# Redesigning a minibinder against bacterial acylphosphatase

The surface covered by the binder comprised a glycine-rich loop, an exposed turn and the neighboring strands of a bacterial acylphosphatase. An 86-residue minibinder lay across it, making contact through its second and third helices and the loop between them. None of the designs was made or assayed, so all structures and binding effects are computed predictions.

Target sequence: MAKTAFKGYLSGLVQGVGMRYSVSQVAKEIGVSGGYVRNLRDGRVEVYIEGDEERVEELKRILESNEVGTGQIEEVEGEWLEPQENLTEFEIRK

Starting binder: SDEPYMNLNPGEKKELSEEIKRELKALIKEIGKAKTLKDVDKVLEKAQKVLHKMSFVYNEPEHKKLLQPLWRELNKRMKAKVAALQ

Modelled complex:
Amino acid sequence: MAKTAFKGYLSGLVQGVGMRYSVSQVAKEIGVSGGYVRNLRDGRVEVYIEGDEERVEELKRILESNEVGTGQIEEVEGEWLEPQENLTEFEIRK
Amino acid sequence: SDEPYMNLNPGEKKELSEEIKRELKALIKEIGKAKTLKDVDKVLEKAQKVLHKMSFVYNEPEHKKLLQPLWRELNKRMKAKVAALQ
Repeated sequence: MAKTAFKGYLSGLVQGVGMRYSVSQVAKEIGVSGGYVRNLRDGRVEVYIEGDEERVEELKRILESNEVGTGQIEEVEGEWLEPQENLTEFEIRK
Repeated sequence: SDEPYMNLNPGEKKELSEEIKRELKALIKEIGKAKTLKDVDKVLEKAQKVLHKMSFVYNEPEHKKLLQPLWRELNKRMKAKVAALQ
């Protein structure tokens, strides 16, 4: 199976607004292979997504379109990568 | 009913926006004085509480226009400070 990864950084109204939970729920619903979401010290949210390319692209698009349903994502910076962690679930990290 | 910022009338939203504006300006000054990552963590904790309040007015254009530049400036300075201290 062709796998890819995306590491993104979310800016906007993204911490303290239920963003990590909402992103994790969308990720599980789409069915990415794994990843994580966590708050950064600079006020951004980091999202790492591994899985089938079409599913990773769909989650990335939802983030970029501010379609998660909570908070307000105003910018997504990030890049496509080779899978680095081989995660089997989507985690909320501290 | 537990949430004090629910169902605000326009006057109350304006007052909240002015409060948030003052808080953001204070945080912008505070992050400028931060010397350690612990100082940044304290600013972040305060910023998260301000963001919670902001979410109740930010979807209205007049309040977003007032607050978005300040929020973006705070984030820019926090990002730069974390990079400089780590």

## Round 1: V40A

Binder V40, in helix 2, only grazed target R41. With alanine there, the binder was predicted to bind about as avidly as the starting design. A40 made no lasting contact, suggesting that the valine had contributed little. The starting design was retained.

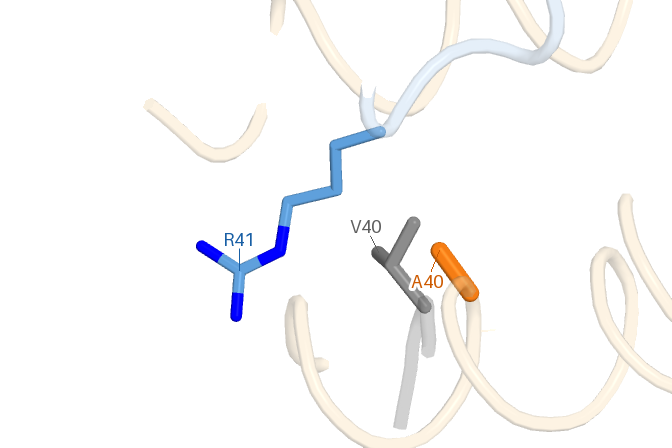
V40A near target R41, with the old side chain in gray, the new one in orange and target residues in blue. In every panel, a dashed line is a polar contact in that particular model; only those that persist from model to model count as bonds in the text.

## Round 2: S55L, K64Y and V82Y

Binder S55, in helix 2, brushed target L13. In helix 3, K64 hydrogen-bonded to target Q72, and V82 rested against target R41 and D42. Together the substitutions appeared highly detrimental to predicted binding and were discarded. No reliable pose emerged. The larger side chains may have crowded the interface, but none could be blamed individually.

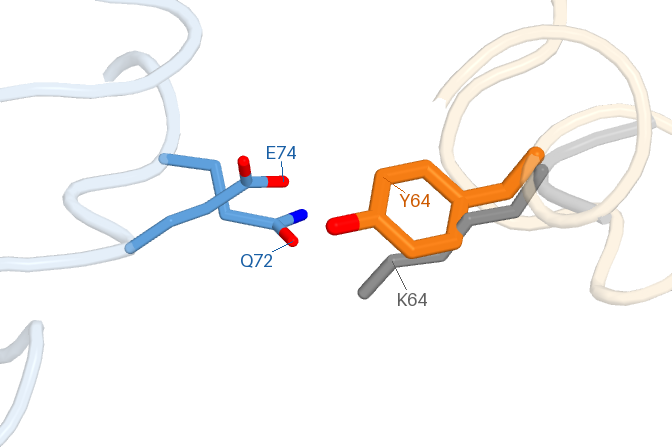
K64Y near target Q72 and E74, with the variant laid onto the earlier design's pose.

## Round 3: L44I

Binder L44, in helix 2, packed against target R41. Isoleucine made for a far worse binder in the prediction and was not kept. The complex could not be modelled with confidence, leaving the cause uncertain. Branching next to the backbone may have fitted this helical site poorly.

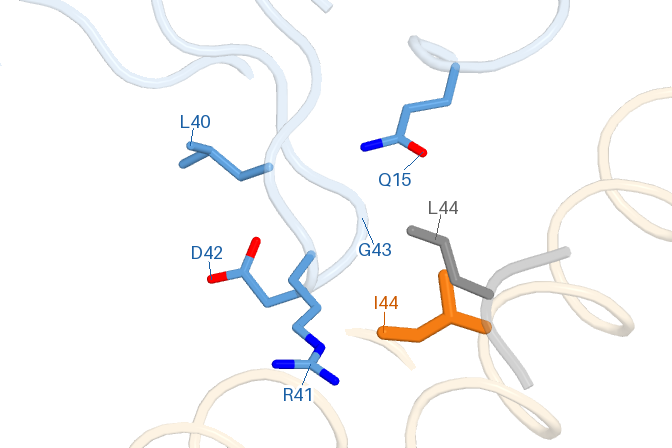
L44I among target Q15, L40, R41, D42 and G43.

## Round 4: K79N

Binder K79, in helix 3, lay against target D42 and R44 and formed a salt bridge with target E77, despite the like charge of R44. The asparagine variant was expected to bind far less avidly and was dropped. Its placement was uncertain, but a short, neutral side chain presumably could not replace the bridge.

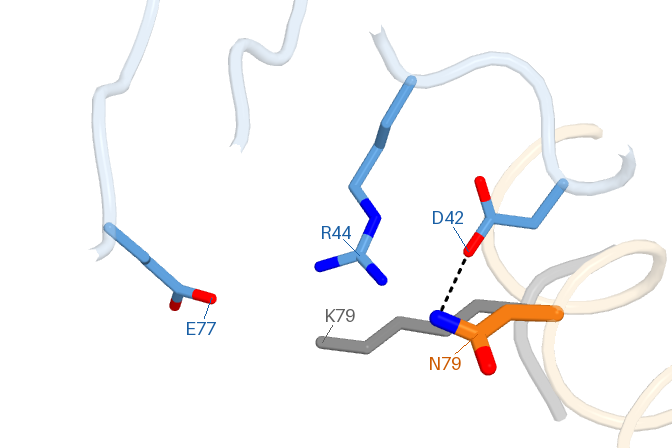
K79N near target D42, R44 and E77.

## Round 5: K64M

This substitution changed only binder K64, the hydrogen-bond partner of target Q72. It appeared detrimental to computed binding and was rejected. No dependable pose was found. Methionine resembles lysine in length but lacks its amino group, and may have suited these polar surroundings poorly.

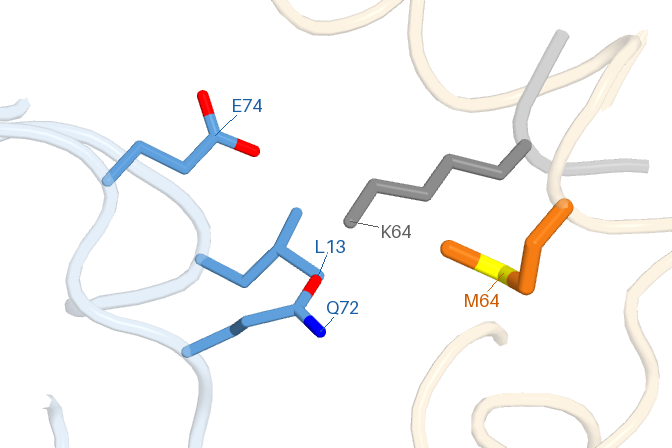
K64M near target L13, Q72 and E74.

## Round 6: K64L and R72N

Binder K64 bonded to target Q72, while binder R72, also in helix 3, formed a salt bridge with target E74. Replacing both made for a much worse predicted binder, which was set aside. The binding geometry was unresolved. Removing positive charge near an acidic residue was a plausible cause, though the two effects could not be separated.

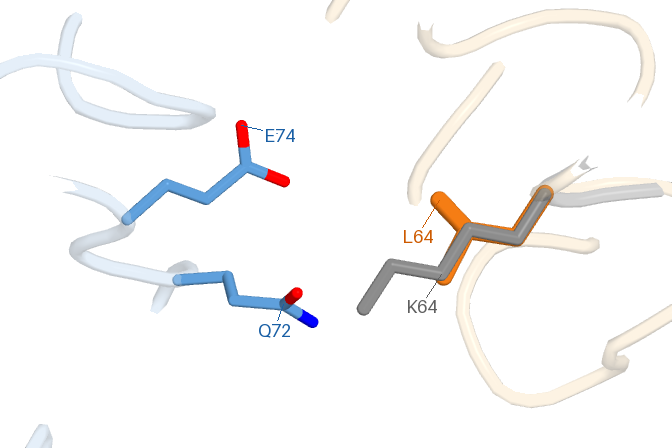
K64L near target Q72 and E74, with the variant superimposed on the earlier design's pose.

## Round 7: Y58F and K64Q

Binder Y58, in the loop, packed against target L13, Q72 and E74 and hydrogen-bonded to E74; K64 bonded to target Q72. The double variant was predicted to bind less avidly, so the starting design stood. F58 still lay against L13 and Q72 but lost E74, and Q64 scarcely reached Q72. The lost hydrogen bonds may have outweighed new packing between binder W71 and target L13.

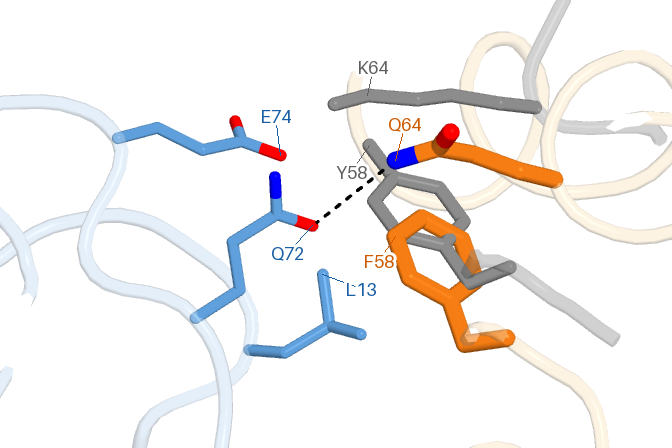
Y58F and K64Q beside target L13, Q72 and E74.

## Round 8: Y58D

Here only binder Y58, whose ring spanned target L13, Q72 and E74, was replaced. Aspartate appeared severely detrimental to predicted binding and was not adopted. No trustworthy pose resulted. A short carboxylate would probably cover L13 poorly and be repelled by E74.

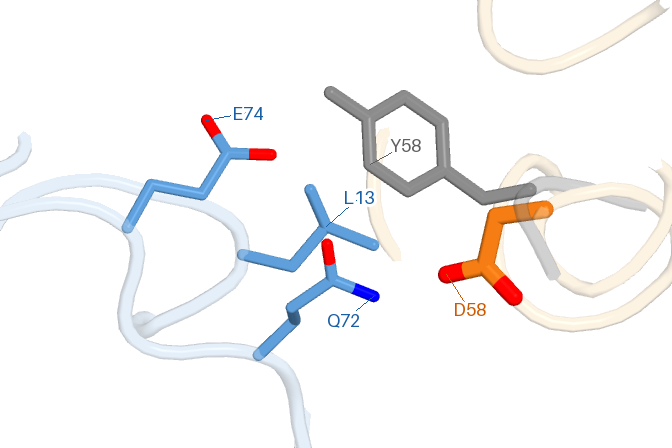
Y58D near target L13, Q72 and E74, with the variant laid over the earlier design's pose.

## Round 9: L44N and Y58H

Binder L44 leaned on target R41, and Y58 on target L13, Q72 and E74. The pair of substitutions made for a better predicted binder, which became the best design so far. N44 traded R41 packing for a hydrogen bond to target Q15. H58 kept the packing on L13 and Q72 and hydrogen-bonded to Q72 instead of E74. Binder W71 and R72 gained packing on target E74, while binder L51 lost target Q15. Better-matched polar groups may explain the gain, but neither substitution was tried alone.

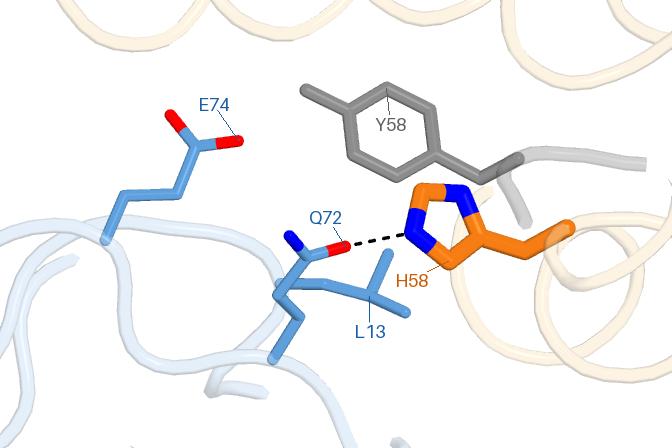
Y58H beside target L13, Q72 and E74.

## Round 10: D41Y

Binder D41, in helix 2, formed a salt bridge with target R41. With tyrosine, the binder was expected to bind much less avidly than the best design so far, and D41 stayed. The variant could not be placed reliably, probably because a bulky neutral ring had replaced the arginine's counter-charge.

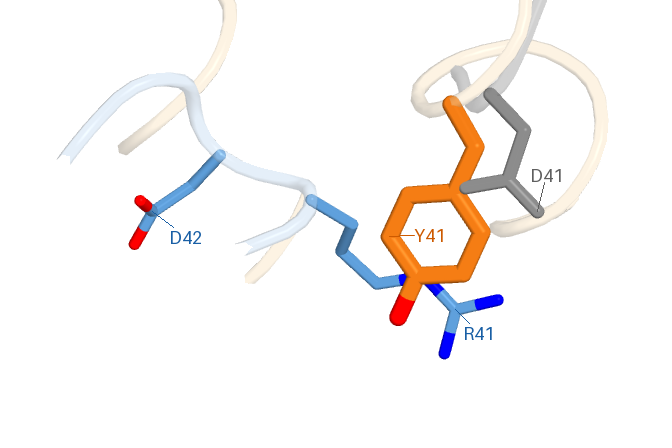
D41Y near target R41 and D42, with the variant superimposed on the earlier design's pose.

## Round 11: L51Q, S55T and K79R

In helix 2, binder L51 packed against target L13, and S55 now skimmed target V17. Binder K79 lay along target R44 and bridged to E77. The combination appeared beneficial to predicted binding and was carried forward.

Q51 kept L13, added packing on Q15 and hydrogen-bonded to the backbone of target V14 and Q15. T55 settled against V17, and R79 preserved the bridge while also packing on D42. Binder W71 and R72 lost their packing on target E74. Satisfying the loop's exposed backbone plausibly helped, although the credit belonged to the set.

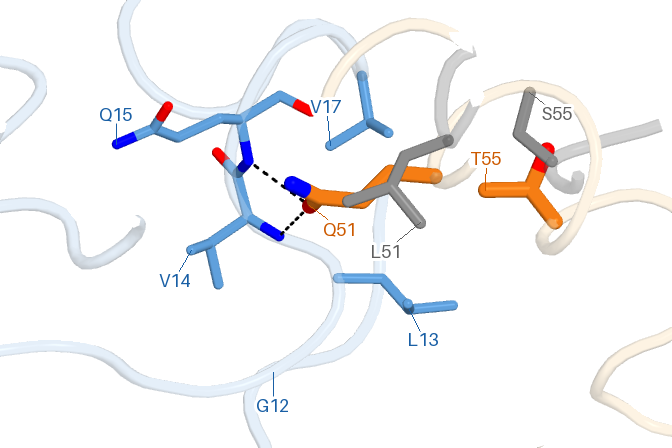
L51Q and S55T beside target G12, L13, V14, Q15 and V17.

## Round 12: N75Q

Binder N75, in helix 3, made only glancing contact with target D42. Glutamine made for a better binder by prediction and was kept. Q75 lightly touched target S11, G12 and E74. Its extra reach may have helped, but such faint contacts did not explain the gain.

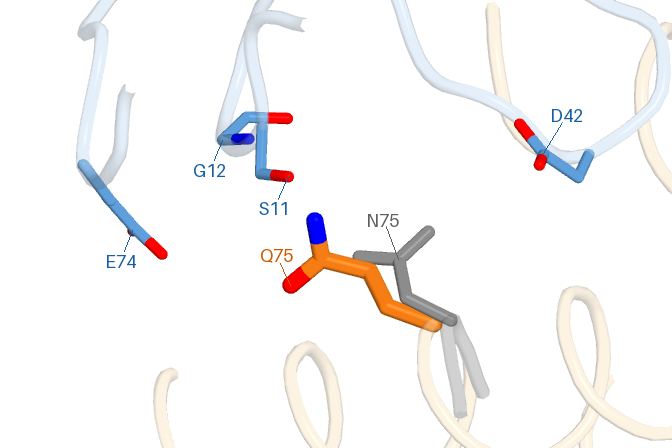
N75Q among target S11, G12, D42 and E74.

## Round 13: H58M

Binder H58 packed against target L13 and Q72 and hydrogen-bonded to Q72. The methionine variant was predicted to bind about as avidly as the best design so far, which was retained. M58 touched only L13, suggesting that covering this leucine mattered more than bonding to Q72.

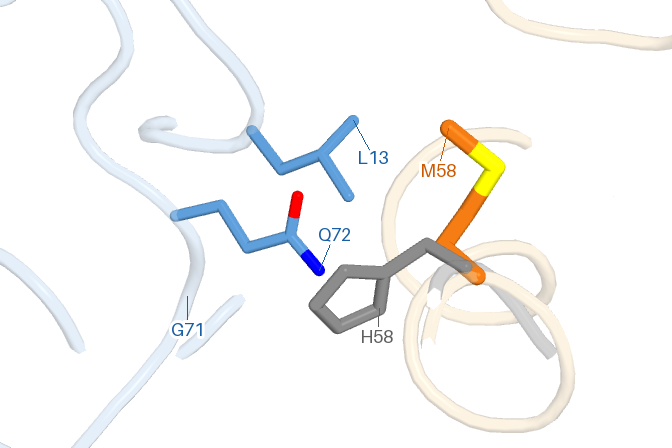
H58M near target L13, G71 and Q72.

## Round 14: K64S

By this stage binder K64 only brushed target Q72. Serine appeared largely inconsequential for predicted binding and was not adopted. S64 had no persistent target contact, and the salt bridge from binder R72 to target E74 also disappeared. Position 64 seemed to matter less here than in the starting design.

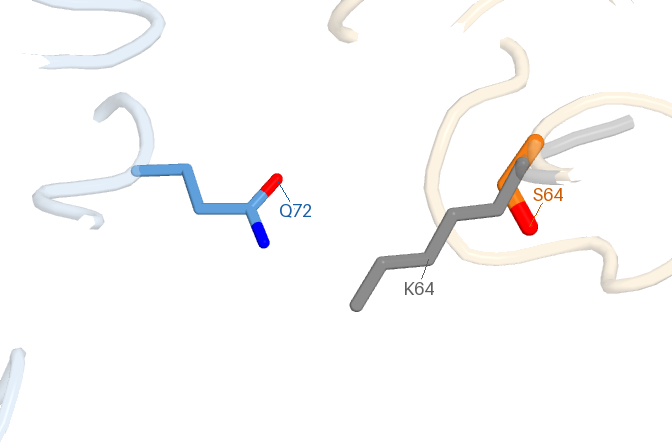
K64S near target Q72.

## Round 15: H58W

Binder H58, still against target L13 and Q72, was next replaced with tryptophan. This made for an essentially unchanged binder in the prediction, and histidine stayed. W58 kept the packing but hydrogen-bonded to target E74 rather than Q72. Binder R72 lost its bridge to E74, so gain and loss may have cancelled.

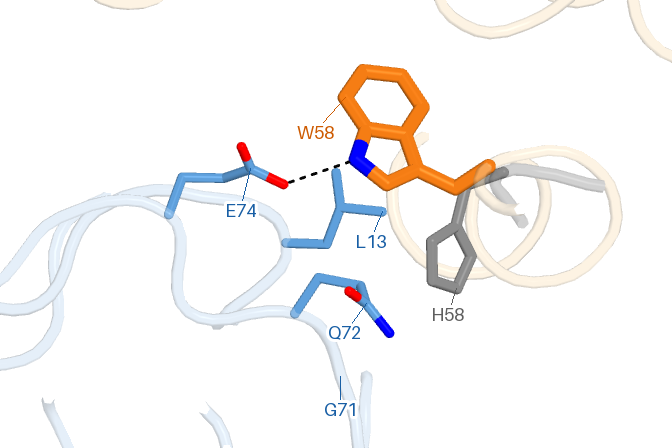
H58W beside target L13, G71, Q72 and E74.

## Round 16: W71H

Binder W71, in helix 3, packed against target G12 and L13 and hydrogen-bonded to the G12 backbone. With histidine, the binder was expected to bind more avidly, and it became the best design so far. H71 kept the packing without the hydrogen bond, while binder Q68 gained packing on target E74. The smaller ring may have let the helix sit more comfortably.

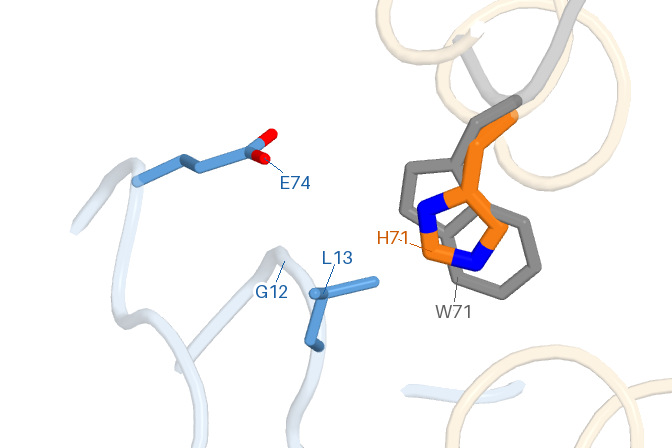
W71H near target G12, L13 and E74.

## Round 17: N44E

Binder N44 hydrogen-bonded to target Q15. Glutamate appeared strongly detrimental to predicted binding and was rejected. E44 kept that bond and packed against target Q15 and R41, while binder V40 also gained packing on R41. These contacts did not explain the loss, though partly burying a charge near binder D41 could have been costly.

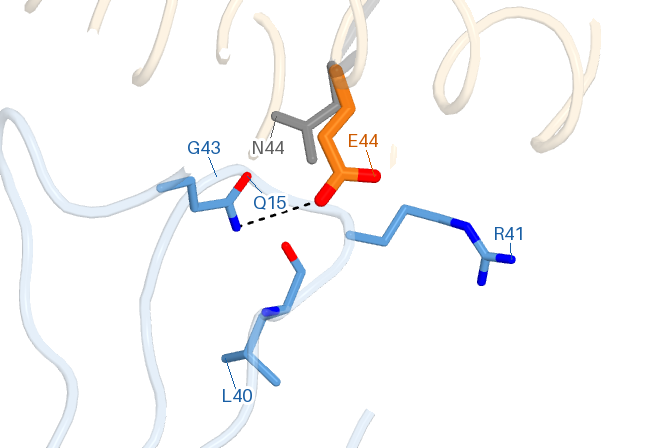
N44E among target Q15, L40, R41 and G43.

## The final design

The best design overall came from round 16 and carried L44N, L51Q, S55T, Y58H, W71H, N75Q and K79R. It was predicted to bind far better than the starting design, with a confidently modelled interface. In this complex, binder Q75 hydrogen-bonded to the backbone of target G12, while H58 retained only its packing.

Final binder: SDEPYMNLNPGEKKELSEEIKRELKALIKEIGKAKTLKDVDKVNEKAQKVQHKMTFVHNEPEHKKLLQPLHRELQKRMRAKVAALQ

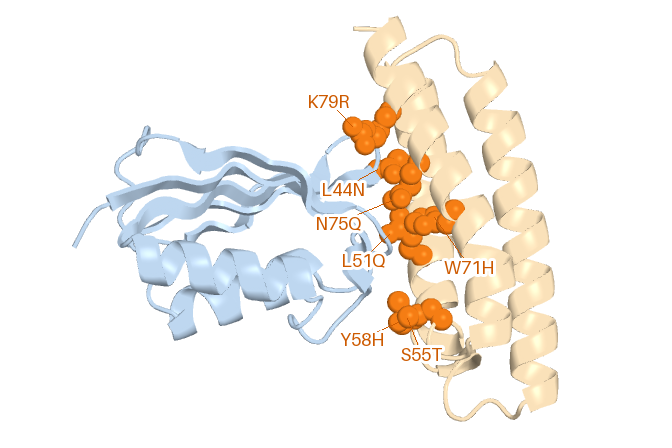
The final complex, with the target in pale blue, the binder in pale orange and side chains differing from the start as orange spheres.

## What this target wants from a binder

Along the target's G12–V17 loop, the predictions favored neutral hydrogen-bonding groups alongside close packing. Binder N44 and Q48 engaged the target's Q15, while Q51 and Q75 bonded to the loop backbone. Binder M54, T55 and H71 covered target L13, V17 and G12, with histidine preferred to tryptophan at 71. Binder position 58 accepted histidine, methionine or tryptophan against target L13.

Around this loop, the predictions favored complementary charge: binder D41 opposite target R41, and a long basic residue at binder 79 opposite target E77. Binder Q68 and R72 engaged target E74, although that salt bridge seemed dispensable in later designs. Binder L37, M78 and V82 packed against the target's R41–D42 turn.

The predictions argued against tyrosine at binder position 41, isoleucine or glutamate at 44, aspartate at 58, asparagine at 79 and, at least in the starting design, hydrophobic residues at 64. Additional contacts alone did not guarantee stronger predicted binding.